# A nanobody against a DUF4145 domain-containing protein

The target was a DUF4145 domain-containing protein from Xanthomonadaceae, possibly a single domain of it: MTFVAASRSSPHLVTGIFACNGCRDITCVRIYEGNNDSAPLFKDNGTLEEVVGYYNLAVVNSYPEREQHTAPHFTSKTVERTYLQGIDNARRKQNDAAAAMFRKALDVATCELDENLQKLSLASRINALFDAGRLTEDLKDWAHAIRLDGNKGAHGATELTDEEIAQLESFTELFLIYTFTLPAQVALKKMASEGAK

The starting binder was a 118-residue nanobody: ELQLVESGGGLVQAGGSLTVSCAASGFTLRGQFMHWSRQAPGKERELVATILYVDNIHYADTVKGRFTISRDNAKNTLYLQMNSLKPEDTAMYYCARTGVYSSWETYWGQGTQVTVSG

Co-folded model of the target and the binder:
């Protein structure tokens, strides 16, 4: 990103405008300079990283905010890693690998939700979780879609489209939110609001 | 009959260590969301630690790095190892179980007192 302009908003804060060299999009960053009497100037054609590093500055905000993909909260490290591998493959347009990783994430997650189900097939675990009231009917159907499309990707006979992978990504994310994130958040909120009796 | 019985509380000097236990009966600890909460005099109850599925553990910021929640499924017992104790950790410590989805009832123990002297 190439420096375009800057404005000093306070003695310690500078707003810099930077342009992406590839796409020409503009990024606005707010930078803390600290108490530096050699007040750094955004000089000619330096990159954001070069200017921040050279003058030992701290980025406070950026606009628009950088997109970051994180796993749903309260998942295990294994589920998180596997899900993020699916995301990484999808972003690289490796759609068959992405579908296989989303299926793997589901496989690990369903075993973790109820370890008594570990000896069952993935299909049977999904159905057992639904029968136990752990899944809605829609989430059961999404989990089966992830299972089936992940298997098709492994065989390579029919390629999954970018749109199909985006759908599998959404289904996987929502499945993990419903089964891990929301129950954990509800339990934590309930514990925070309940007094001893 | 569901029961949670805490034990192992007591008086300890600042900087010391203490382990409190919660024996569960009438249900199996495995697969349950289990918690430690504490209530200091004149304050609201505060969640200290939670053990969820597998290795998903949550700590309050005030105890992170000093306290460790664990469970022994063979003994059906939940533990809280407390290290580097501070006077601010003085409280009644409660074990709790929460259900998920179709059963959100919270079941509480009676508590065990931990007192940290400065």

The site was mostly helical. Target residues F180, P183, A184, A187, L188 and M191 formed a nonpolar strip, accompanied by a loop at F74 to S76 and a more polar patch comprising E112 to N116 and R134. Numbering is sequential along each chain, rather than by an antibody scheme.

All structures and binding outcomes here were predicted, not measured. Each trial mutated the best design so far, called the parent.

## CDR2 and the nonpolar strip

Trial 1 combined T50I and V54D in CDR2. In the parent, T50 lay against target L188 and V54 against target E112. Predicted binding fell far below the parent's, and the pair was dropped. The variant could not be placed reliably on the target. An aspartate near E112 may have been repelled, but the two mutations were not tested separately.

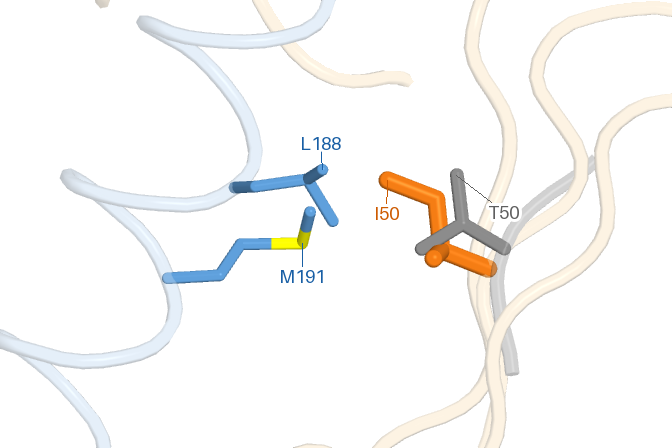
T50I beside target L188 and M191, with the old side chain gray, the new one orange and target residues blue. In every panel, a dashed line is a polar contact in that particular model; some don't hold up in repeat predictions, and the text doesn't count them.

Trial 2 made Y53D, replacing a CDR2 tyrosine that packed against target L113 and F180 and hydrogen-bonded to R134. The mutation was unfavorable for predicted binding and was not kept. No trustworthy pose emerged. Although aspartate can pair with arginine, it probably could not replace a ring that also covered nonpolar surface.

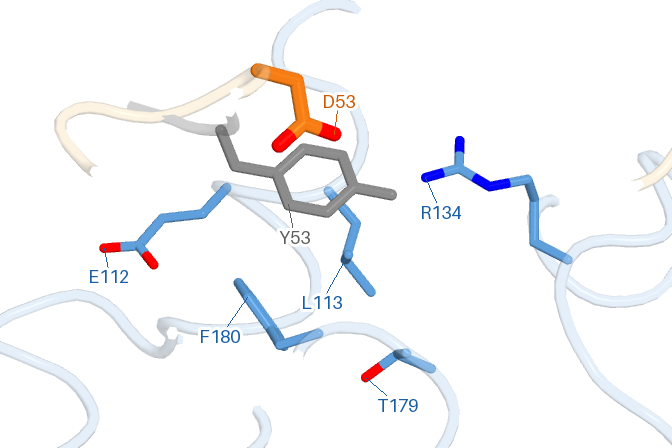
Y53D laid onto the parent's pose, with target E112, L113, R134, T179 and F180.

Trial 3 paired F33E in CDR1 with L52M in CDR2. F33 had rested on target P183 and A187, and L52 on target F74 and A184. The computed effect on binding was a large reduction, so the parent stood. The variant's placement was uncertain. Pressing a carboxylate against the nonpolar strip seemed the likelier cost, though the methionine may have contributed.

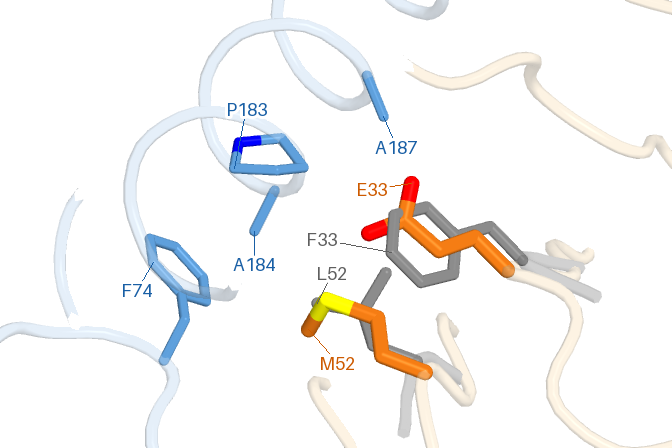
L52M and F33E with target F74, P183, A184 and A187.

## CDR3 near target R134

Trial 4 tested Y101E. This CDR3 tyrosine touched target R134, Y178 and P183 and hydrogen-bonded to the backbone of Y178. The variant showed essentially unchanged binding in the model and was not adopted. E101 made no lasting contact with the target, which suggested that the tyrosine's interactions added little net benefit.

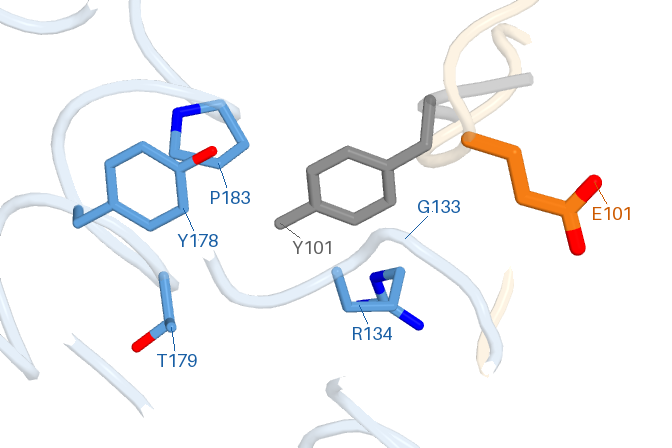
Y101E with target G133, R134, Y178, T179 and P183.

## The target's F74 loop and K190

Trial 5 made L52F alone, at the CDR2 leucine that touched target F74 and A184. With L52F in place, the target was predicted to be engaged far better than by the parent, and the variant became the new parent. F52 kept both contacts and also reached target L188. The larger, flat ring probably filled nonpolar space between loop and helix that leucine had left open.

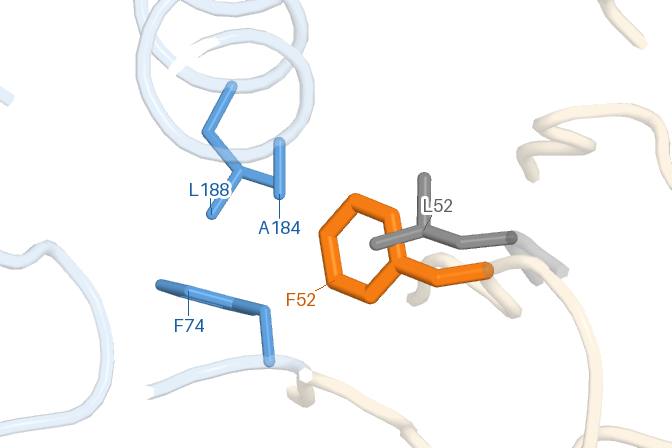
L52F with target F74, A184 and L188.

Trial 6 combined D55T in CDR2 with W104Y in CDR3. D55 had touched target S76 and hydrogen-bonded to the K77 backbone. W104 had lain against target V186 and K190, with its own backbone hydrogen-bonded to K190. Per the model, binding moved downward, and the parent was retained.

T55 only grazed S76, while Y104 kept the backbone bond but lost the packing. Binder Y53 gained a hydrogen bond to the target T179 backbone, evidently too little to compensate. Either mutation could have caused the decline.

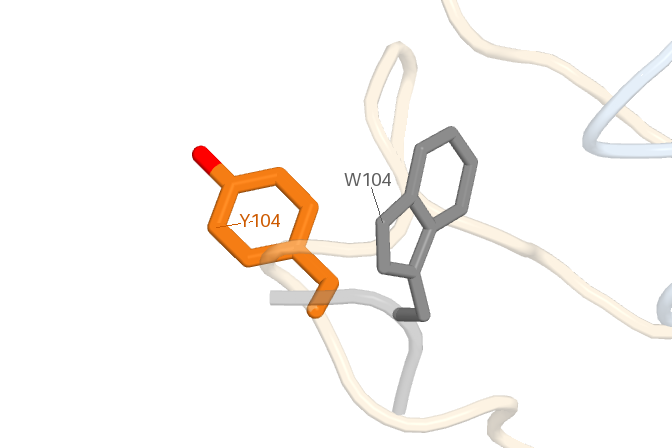
W104Y with the old binder laid onto the new pose and no target residue close enough to be drawn.

Trial 7 introduced V54G and N56V in CDR2. V54 had contacted target E112, while N56 had touched target F74 and hydrogen-bonded to the T75 backbone. The pair was favorable for predicted binding and was carried forward.

V56 lay along target F74, T75 and S76, G54 only brushed S76 and E112, and binder D55 no longer packed against S76. A compact nonpolar side chain may have fitted the target loop better than the amide, and glycine may have let CDR2 settle. Neither could be credited alone.

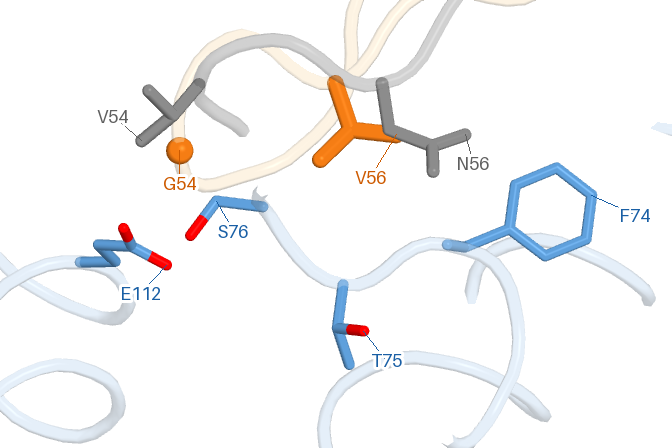
N56V and V54G with target F74, T75, S76 and E112.

Trial 8 made V56F and W104V, changing the valine on target F74 to S76 and the tryptophan on target V186 and K190. The modelled effect, judged against the parent, was reduced binding, and both were discarded.

F56 touched target H73, F74 and T75 but not S76. V104 scarcely reached K190, and binder E44 gained contact with target A196. Loss of the broad indole surface, a shifted fit on the loop, or both could have been responsible.

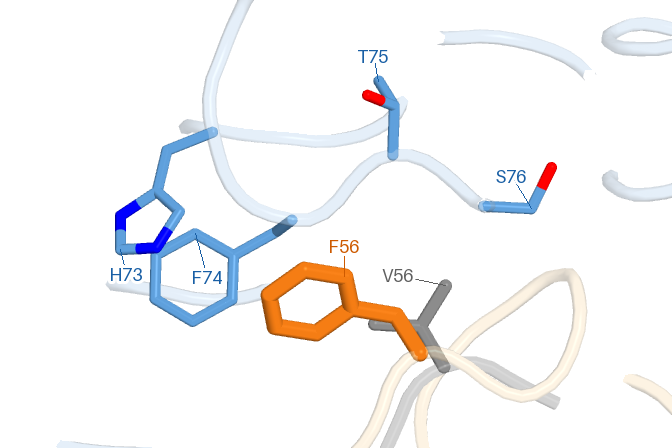
V56F with target H73, F74, T75 and S76.

Trial 9 combined V56Y with A96F and S103A in CDR3. V56 lay on the target's F74 loop, A96 made glancing contact with target M191, and S103 had no consistent partner. The variant showed much poorer predicted binding and was set aside. Without a dependable pose, contacts could not explain the result. Crowding from aromatic rings at two formerly small positions was one possibility.

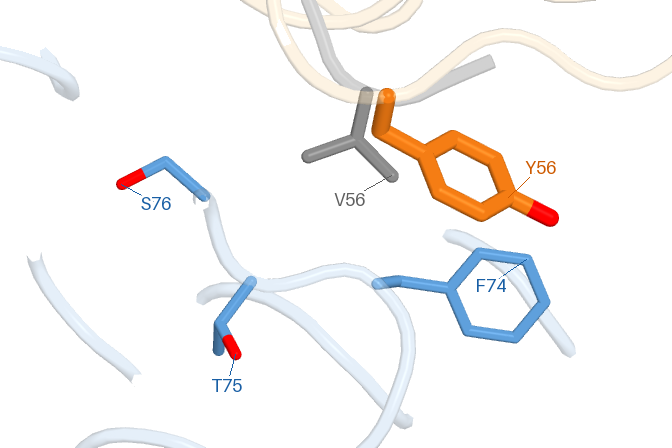
V56Y with target F74, T75 and S76.

## CDR1 and the polar patch

Trial 10 paired G31N in CDR1 with W104Y. G31 had no stable target contact, whereas W104 packed against target V186 and K190. In the model, the target was engaged about as well as by the parent, which stayed in place.

N31 touched and hydrogen-bonded to target D114, while Y104 barely met K190. A gain in CDR1 may have offset a loss in CDR3, or both effects may have been small.

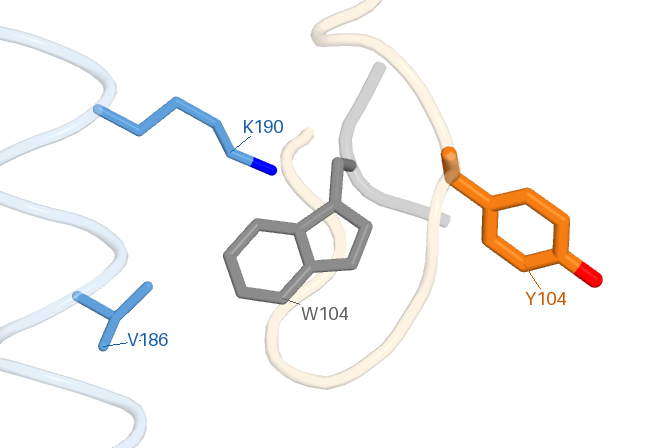
W104Y with target V186 and K190.

Trial 11 repeated G31N and W104Y and added V100P, at a CDR3 valine that rested on target P183. Computed binding moved neither clearly up nor down, and the parent was kept. N31 again bonded to target D114, Y104 held the backbone bond to K190, and P100 only skimmed P183. The valine's contact therefore appeared dispensable in this setting.

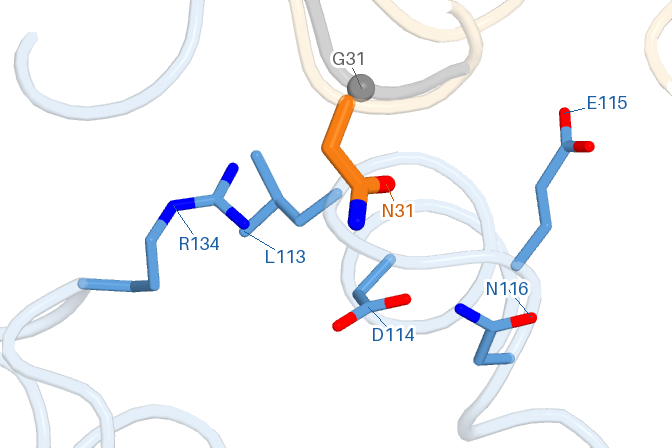
G31N with target L113, D114, E115, N116 and R134.

## Along the target helix from F180 to E194

Trial 12 replaced neighboring CDR2 rings through F52I and Y53N. F52 had spanned target F74, A184 and L188, and Y53 had covered target L113 and F180 while bonding to R134. The pair was strongly unfavorable for predicted binding and was rejected.

I52 no longer reached L188, and N53 retained only F180. Elsewhere, binder T50 gained target L188 and binder W104 gained A187, while binder W108 lost E194. The smaller side chains apparently could not bridge separate parts of the target as the rings had, in keeping with the single mutations of trials 2 and 5.

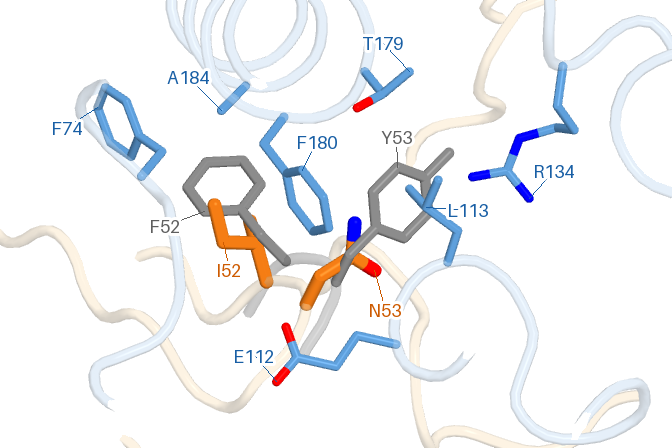
Y53N and F52I with target F74, L113, R134, F180 and A184.

Trial 13 combined G31N with T98I and T106I in CDR3. G31 lacked a steady partner, T98 touched target M191, and T106 hydrogen-bonded to target E194. The predicted effect on binding was an improvement, and all three mutations entered the parent.

N31 packed against target D114 and hydrogen-bonded to it and to the E115 backbone. I98 covered target A187 and M191, and I106 lay against K190, M191 and E194. Binder W104 gained target P183 and A187 but lost its backbone bond to K190, and binder L47 left M191. The isoleucines plausibly buried more nonpolar surface around the methionine, including the aliphatic stems of lysine and glutamate, although no mutation's share was isolated.

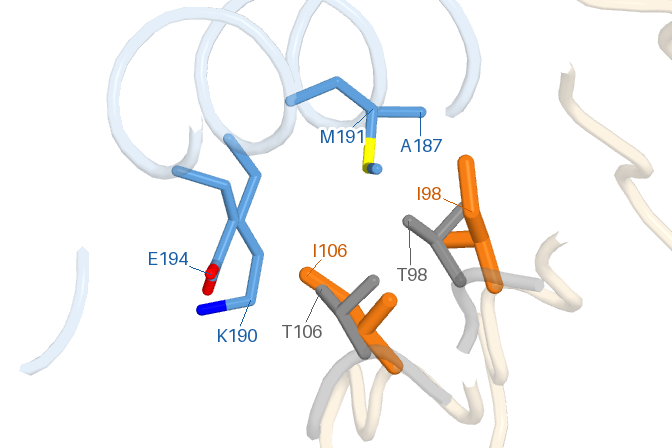
T106I and T98I with target A187, K190, M191 and E194.

## CDR1 and CDR2 across the site

Trial 14 made Y53V and V100I. Y53 contacted target L113, F180 and R134, while V100 by then only grazed target P183. The variant showed poorer modelled binding and was not retained.

V53 kept F180 alone, I100 had no persistent contact, and binder R30 lost a hydrogen bond to target N116. Since position 100 had seemed tolerant earlier, the missing tyrosine was the more likely cause.

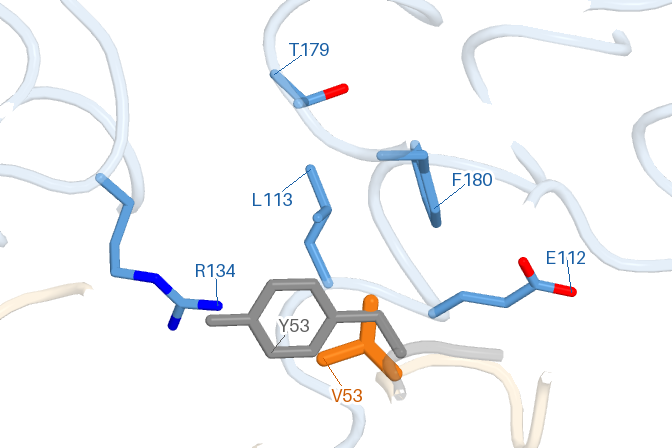
Y53V with target E112, L113, R134, T179 and F180.

Trial 15 combined N31S, G54L and V56T. N31 had bonded to target D114 and the E115 backbone, G54 had brushed target S76 and E112, and V56 had lined target F74 to S76. With these in place, the target was predicted to be engaged far worse, so the parent stood.

S31 made no steady contact, L54 lay against E112, and T56 kept only F74. Binder R30 again lost its bond to target N116. Weakened contact at both the polar patch and the loop probably contributed, as may the loss of glycine's flexibility.

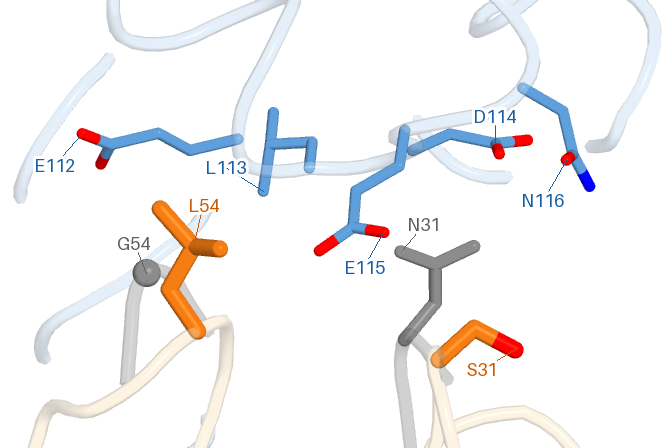
N31S and G54L with target E112, L113, D114, E115 and N116.

Trial 16 tested F33W, at the CDR1 ring resting on target P183, A184 and A187. Per the model, binding moved downward from the parent's, and phenylalanine stayed. W33 touched the same residues, and binder R45 gained a backbone-to-backbone hydrogen bond with target G195. The contacts did not explain the decline, though the larger indole may have fitted less comfortably.

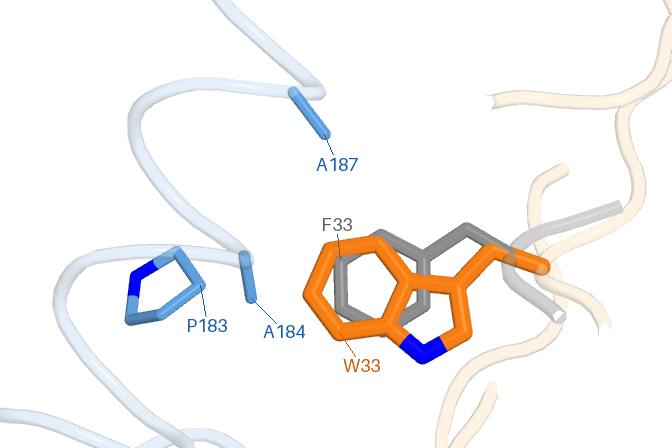
F33W with target P183, A184 and A187.

## The interface as a whole

The best design came from trial 13 and carried G31N, L52F, V54G, N56V, T98I and T106I. Its interface was confidently modelled, and its predicted binding was far better than that of the starting nanobody.

Its sequence was: ELQLVESGGGLVQAGGSLTVSCAASGFTLRNQFMHWSRQAPGKERELVATIFYGDVIHYADTVKGRFTISRDNAKNTLYLQMNSLKPEDTAMYYCARIGVYSSWEIYWGQGTQVTVSG

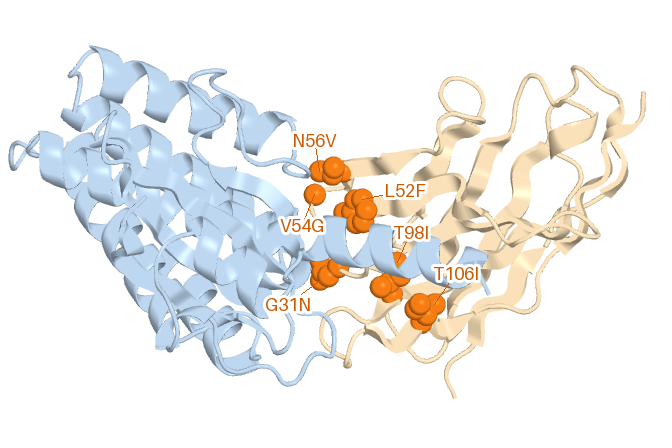
The final complex, with the target pale blue, the binder pale orange and side chains that differ from the start as orange spheres.

The predictions favored a binder that covered the target's nonpolar strip with well-sized aromatic rings. The clearest evidence was for binder F52, bridging target F74, A184 and L188, and for binder Y53, joining target L113 and F180 to R134. At binder position 33, phenylalanine was preferred over tryptophan.

On the less direct evidence of combined mutations, they favored glycine at binder position 54, a compact valine at 56, isoleucines at 98 and 106 around target M191, and asparagine at 31 facing target D114. Tryptophan at 104 gave more packing than either replacement, whereas positions 100 and 101 appeared more tolerant.

The predictions argued against small side chains at binder position 53 and against giving up the ring at 52. Acidic residues at 33 or 54 and bulky rings at 56 or 96 also looked best avoided, although each was tested only alongside other mutations.